The binder covers a mostly loop-built surface of a (2Fe-2S)-binding protein from Actinomycetes, where hydrophobic side chains lie among acidic ones. It is an 82-residue minibinder that makes contact mainly through its second and third helices.

Target: MTAEAIRVARTDATGNTVLEVEIYGSTHVLDWPPGKKLLDVLLDAGIDAPYVCRESACATCICSVKSGQTRMLMNESLIDSEVADGFTLACQTLPESDRVQIFFDG

Starting binder: NLLSRREARRLKERYKREMVALLDKEIRKYGFADEAEEIKRAFERGFDRTMEAVGNDPDEILRVAEEIYEKHVNVLKRRAAQ

Co-folded model of the target and the binder:
């Protein structure tokens, strides 16, 4: 078993991401499990994050990725330049880095 | 008081038209005129998709329409500040 094969077998991105979220003038630090949508993490923590459709369409859950990496499962409401400028839909967002800093405007 | 299905559809369409016109002004104000048609089309698609799930309560229709509109405007503001 080579070191390369061991590293591939251990592509474990499964440690929880550290989520720092600024919303409504407060900052929260939360654990963000892999595969859990950002909106669900916030709502389960009792944070009243904005949403309506939960299906990527309405953009009411828009927030900014200030640092770290994310991806969206689906995106029907943000244009490519908005995504490039750091905007994401909380209802569709998964973590892709060890730490992610999120900001909700409002 | 709930609207009829037809009345609700007309109200949703009216808000969409009015808010697209307002959004166009905000897009230009914040310096994104070259993206205006793309941003407006995305707003219209999202508005229509969201309103499929919103029933016939005129207060809820307005609340949802305003929230969608305000979020799009806030994105423009934040992009302009970057």
């Amino acid at each position: 078993m080579t070191a390369e094969a061991i590293r591939v077998a251990r592509t474990d991105a499964t440690g929880n991401t550290v989520l720092e979220v600024e919303i409504y003038g407060s900052t929260h630090v939360l654990d963000w499990p892999p595969g859990k949508k950002l909106l669900d993490v916030l709502l389960d923590a009792g944070i009243d994050a904005p949403y309506v459709c939960r299906e990527s369409a309405c953009a009411t859950c828009i927030c900014s990725v200030k640092s770290g990496q994310t991806r969206m499962l689906m995106n029907e409401s943000l244009i490519d330049s908005e995504v490039a400028d750091g905007f994401t839909l909380a209802c569709q967002t998964l973590p892709e880095s060890d730490r992610v800093q999120i900001f909700f405007d409002g | 008081n709930l609207l009829s299905r037809r009345e609700a559809r007309r109200l949703k369409e009216r808000y969409k038209r009015e808010m697209v016109a307002l959004l166009d002004k905000e897009i230009r104000k914040y310096g994104f005129a070259d993206e205006a048609e793309e941003i407006k089309r995305a707003f219209e698609r999202g508005f229509d998709r969201t309103m499929e799930a919103v029933g016939n309560d005129p207060d809820e229709i307005l609340r949802v329409a305003e929230e969608i509109y305000e979020k799009h405007v806030n994105v423009l503001k934040r992009r302009a500040a970057q």

All structures and binding effects here are computed rather than measured, so they may be mistaken. Each variant is made from, and compared with, the best design so far, called the reference. Substitutions are always in the binder.

## Variant 1: p.Glu67Arg

Glu67, in helix 3, rests against target Thr60. Reversing its charge leaves predicted binding about the same. Arginine only grazes Thr60, and binder Thr50 loses target Cys58. Charge seems to matter little here, and the reference stays.

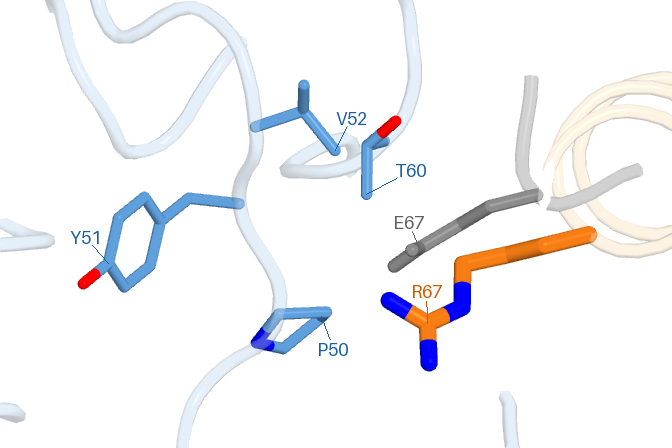
p.Glu67Arg near target Val52 and Thr60, with the old side chain gray, the new one orange and target residues blue. Here and below, any dashes link polar atoms that lie close in one sampled model; only those that persist from model to model count as bonds in the text.

## Variant 2: p.Ala42Trp

Ala42, in helix 2, lightly brushes target Glu76, Ser77 and Ile79. Tryptophan is predicted to weaken binding greatly. No reliable bound arrangement emerges, probably because the indole needs more room than this spot offers.

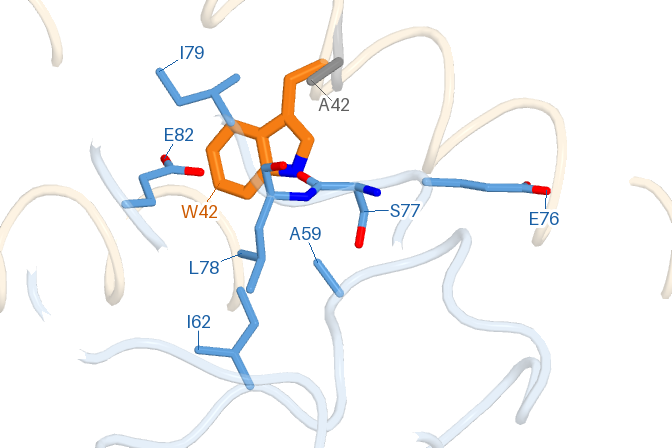
p.Ala42Trp overlaid on the reference pose, near target Glu76, Ser77 and Ile79.

## Variant 3: p.Glu38Lys + p.Lys71Phe

Glu38 in helix 2 lies against target Ile79, and Lys71 in helix 3 against target Ala59 and Thr60. Predicted binding is much weaker. Lys38 keeps Ile79, but Phe71 retains only Thr60. Binder Glu67 also loses Thr60, and binder Gln82 its hydrogen bond to the target Asp85 backbone. Either substitution could be responsible.

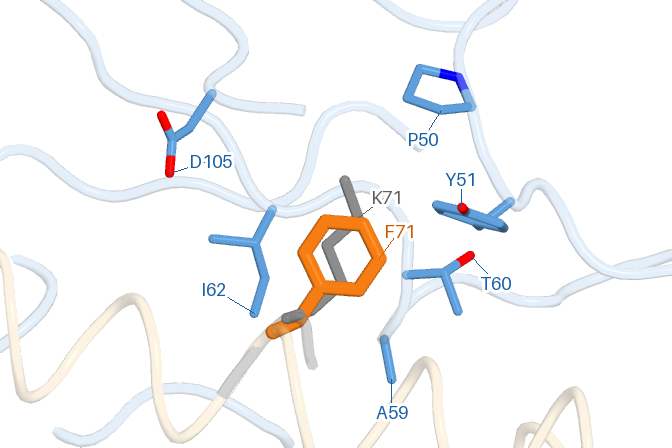
p.Lys71Phe beside target Ala59 and Thr60.

## Variant 4: p.Arg79Asn

Arg79, in helix 3, lies across target Ser81, Glu82 and Phe87, hydrogen-bonding to Ser81 and forming a salt bridge with Asp85. This variant is a far poorer predicted binder, and its placement on the target is uncertain. Short, neutral asparagine presumably cannot replace arginine's reach and charge.

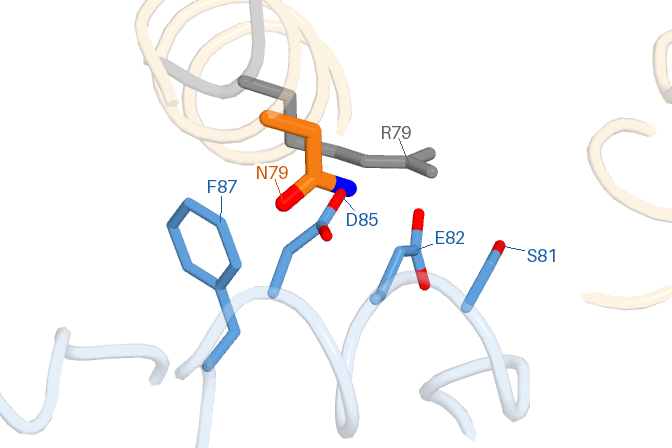
p.Arg79Asn overlaid on the reference pose, near target Ser81, Glu82, Asp85 and Phe87.

## Variant 5: p.Glu35Tyr

Glu35, in helix 2, contacts target Ile79 and hydrogen-bonds to target Ser81. With tyrosine, predicted binding is much weaker. The ring touches both residues without making the hydrogen bond, and binder Gln82 loses its backbone bond to target Asp85. Packing apparently cannot replace the carboxylate's polar contact.

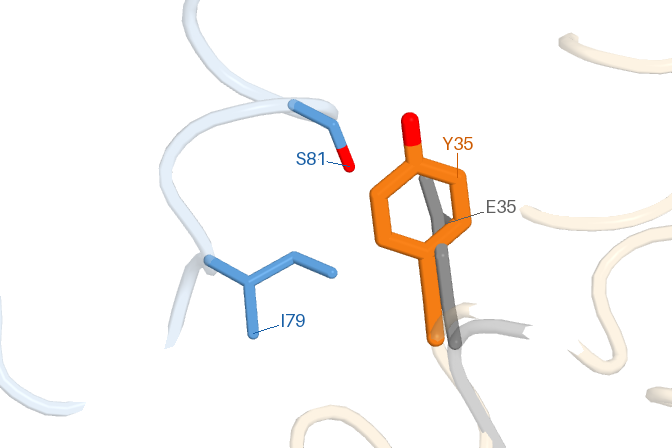
p.Glu35Tyr beside target Ile79 and Ser81.

## Variant 6: p.Glu38Tyr

Glu38 leans on target Ile79. Tyrosine here is predicted to weaken binding sharply, leaving no dependable model of the complex. The ring may be too bulky, though the contacts cannot confirm that.

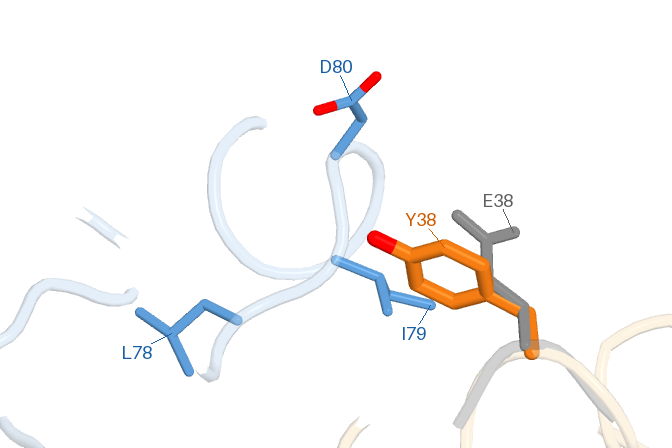
p.Glu38Tyr overlaid on the reference pose, near target Leu78, Ile79 and Asp80.

## Variant 7: p.Glu67Phe

Glu67's partner on the target is Thr60. Phenylalanine is predicted to strengthen binding. It keeps Thr60 and reaches target Pro50 and Val52, a largely nonpolar patch that probably suits a hydrophobic side chain better than either charge. This variant becomes the reference.

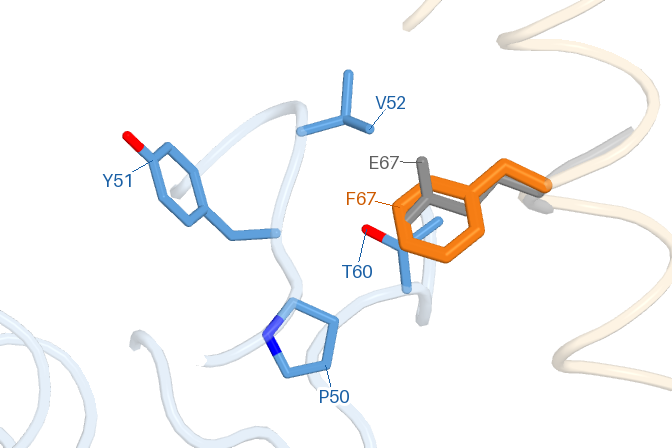
p.Glu67Phe beside target Pro50, Val52 and Thr60.

## Variant 8: p.Glu35Ala + p.Gln82Arg

Glu35 holds target Ile79 and Ser81, while the binder's terminal Gln82 hydrogen-bonds to the target Asp85 backbone. The pair gives a poorer predicted binder. Arg82 keeps that bond and adds packing on Asp85, but Ala35 loses Ser81 and hardly reaches Ile79. Binder Lys71 also leaves target Ile62. The missing Ser81 bond is a plausible cause, although it is not isolated.

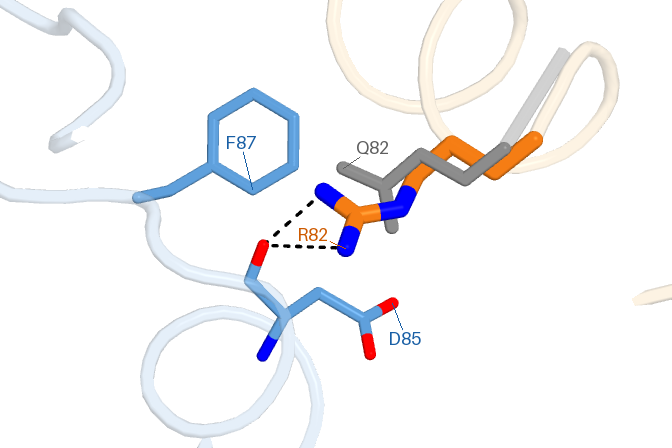
p.Gln82Arg near target Asp85 and Phe87.

## Variant 9: p.Glu66Lys + p.Phe67Leu

In helix 3, Glu66 has no lasting target contact, while Phe67 covers target Pro50, Val52 and Thr60. Predicted binding hardly changes. Lys66 also finds no steady partner, and Leu67 touches only Thr60. Hydrophobic character may therefore count for more than the ring's reach, unless Lys66 is compensating. The reference keeps Phe67.

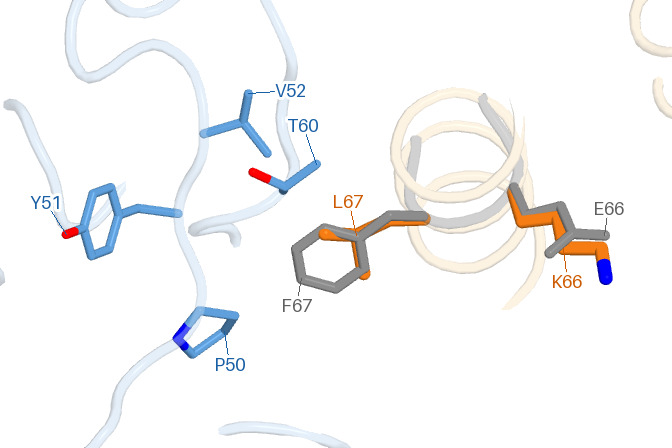
p.Glu66Lys + p.Phe67Leu, with target Pro50, Tyr51, Val52 and Thr60.

## Variant 10: p.Glu35Asp + p.Arg79Ile

Glu35 and Arg79 both hydrogen-bond to target Ser81, and Arg79 also pairs with target Asp85. Replacing them is predicted to weaken binding severely. Asp35 still touches Ile79, and Ile79 of the binder meets target Glu82, Asp85 and Phe87, but the Ser81 bonds and salt bridge vanish. Binder Arg45 gains a bond to the target Glu76 backbone, while binder Gln82 loses its own to Asp85. The lost polar network probably dominates.

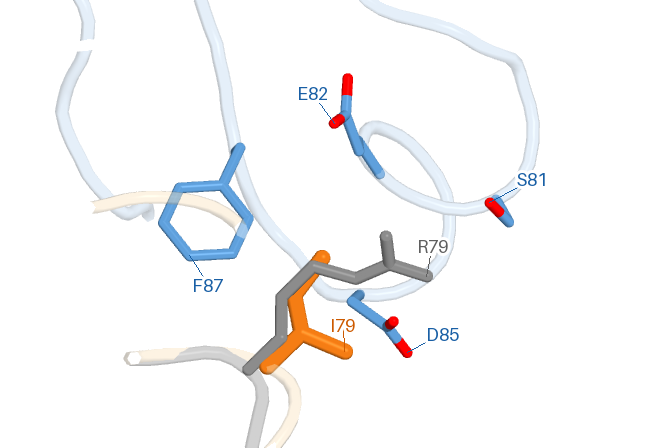
p.Arg79Ile beside target Ser81, Glu82, Asp85 and Phe87.

## Variant 11: p.Arg78Met

Arg78, in helix 3, lies on target Phe87, Phe103 and Asp105, forming a salt bridge with the last. Methionine is about an equal predicted binder and is not kept. It retains packing on Phe87 and Asp105, though binder Lys71 leaves target Ile62. Arginine's hydrocarbon stem may matter more here than its charge.

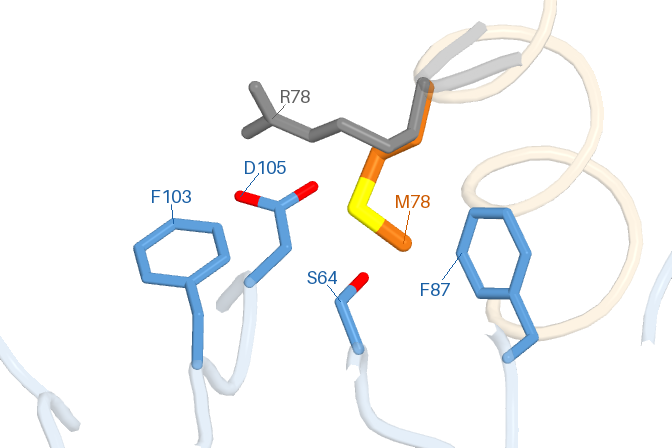
p.Arg78Met near target Phe87, Phe103 and Asp105.

## Variant 12: p.His72Arg

His72, in helix 3, only skims target Cys58 and Ala59. With arginine, predicted binding is stronger. The longer side chain hydrogen-bonds to the target Ser77 backbone and forms a salt bridge with target Glu82, apparently reaching partners that histidine cannot. Arg72 joins Phe67 in the reference.

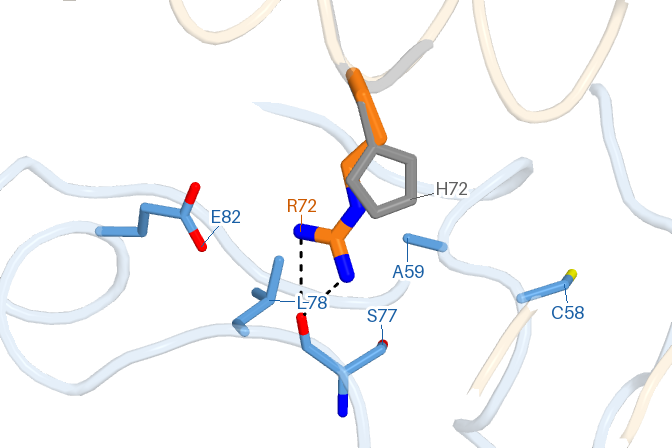
p.His72Arg near target Cys58, Ala59, Ser77 and Glu82.

## Variant 13: p.Arg49Phe + p.Arg72Met

Arg49, in helix 2, forms salt bridges with target Glu55 and Glu76 and touches Ala57. Arg72 engages target Ser77 and Glu82. The result is a much poorer predicted binder. Phe49 lies against target Cys53, Glu55 and Ala57, while Met72 merely brushes Ala59. Losing polar contacts at both sites probably hurts, but their shares cannot be separated.

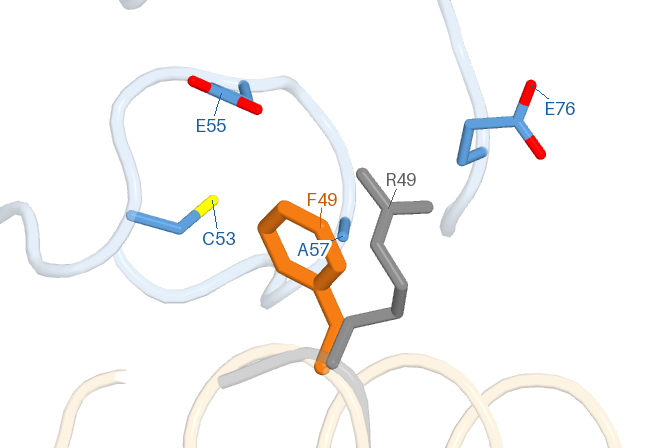
p.Arg49Phe beside target Cys53, Glu55, Ala57 and Glu76.

## Variant 14: p.Ile39Val + p.Arg78Leu

Ile39, in helix 2, sits against target Ile79. Arg78 covers target Phe87 and Phe103 and pairs with Asp105. Predicted binding stays roughly level, so the reference stands. Val39 only grazes target Ile79 and Glu82, Leu78 contacts Phe87 and Asp105, and binder Asn74 gains a hydrogen bond to Asp105. Again, the charge at position 78 looks dispensable.

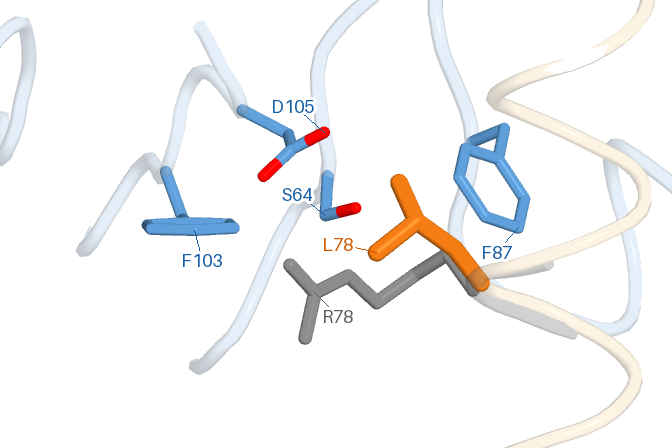
p.Arg78Leu near target Phe87, Phe103 and Asp105.

## Variant 15: p.Lys77Glu

Lys77, in helix 3, makes no persistent contact with the target. Reversing its charge has no clear effect on predicted binding. Glutamate likewise stays out of the interface, which likely explains the indifference, and it is not adopted.

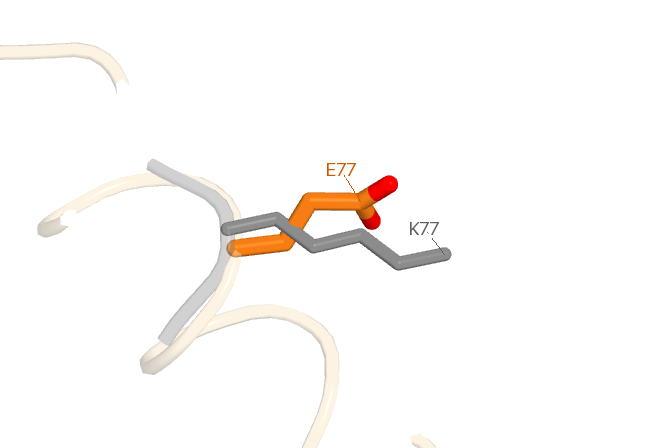
p.Lys77Glu, with no target residue close enough to draw.

## Variant 16: p.Arg49Tyr + p.Asn74Arg

Arg49 pairs with target Glu55 and Glu76 and rests on Ala57. Asn74, in helix 3, scarcely touches target Asp105. Together the substitutions are predicted to strengthen binding. Tyr49 packs against Glu55 and Ala57 and hydrogen-bonds to Glu55, which phenylalanine cannot do. Arg74 settles against Asp105, where positive charge may help, though no salt bridge appears. Either could supply the gain, and both enter the reference.

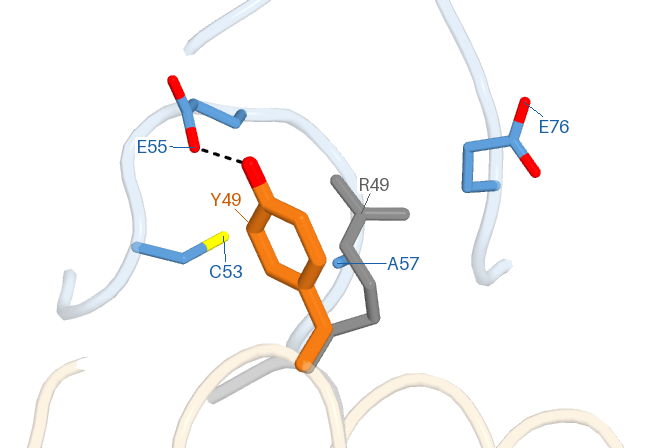
p.Arg49Tyr beside target Cys53, Glu55, Ala57 and Glu76.

## Variant 17: p.Tyr49Glu + p.Lys71Glu

Tyr49 engages target Glu55 and Ala57, and Lys71 lies on target Pro50 and Thr60. Predicted binding is far weaker with the two glutamates. Glu49 keeps only Ala57, and Glu71 barely reaches target Ala59, Thr60 and Ile62. Binder Ile68 loses target Cys58 and binder Arg72 its bond to Ser77. Binder Arg79 gains a salt bridge with target Glu82, but binder Arg78 approaches the like-charged target Lys66. Adding negative charge to face an acidic surface is a likely cause, with neither substitution isolated.

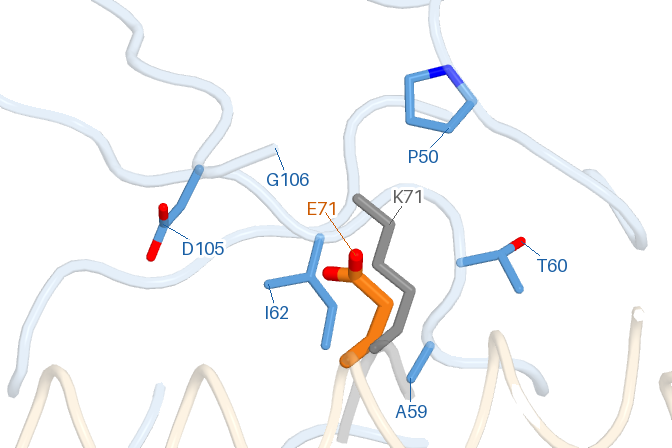
p.Lys71Glu near target Pro50, Ala59, Thr60 and Ile62.

## What this target wants

The best design is variant 16, carrying p.Arg49Tyr + p.Glu67Phe + p.His72Arg + p.Asn74Arg. It is a far better predicted binder than the start, with a confidently modelled interface.

Final binder: NLLSRREARRLKERYKREMVALLDKEIRKYGFADEAEEIKRAFERGFDYTMEAVGNDPDEILRVAEFIYEKRVRVLKRRAAQ

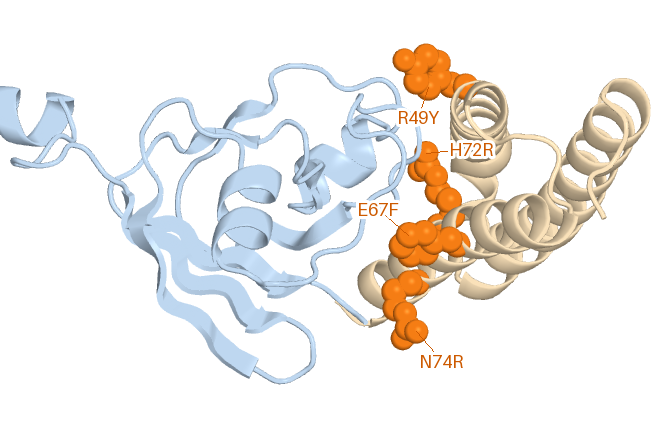
The final complex, with the target pale blue, the binder pale orange and side chains that differ from the start as orange spheres.

The predictions favor long polar side chains around target Ser77, Ser81, Glu82 and Asp85, supplied by binder Glu35, Arg72 and Arg79. They favor a hydrophobic residue at binder position 67, facing target Pro50, Val52 and Thr60. Binder Tyr49 at target Glu55 and binder Arg74 at target Asp105 are supported only as a pair. Binder position 78 accepts arginine, methionine or leucine against target Phe87. Binder Ile39, Thr50, Ile68, Lys71 and Val75 provide further packing, though none was tested alone.

The predictions argue against large aromatics at binder positions 35, 38 and 42, beside target Ile79, against shorter, neutral replacements for Arg79, and against introducing acids at 49 and 71 together.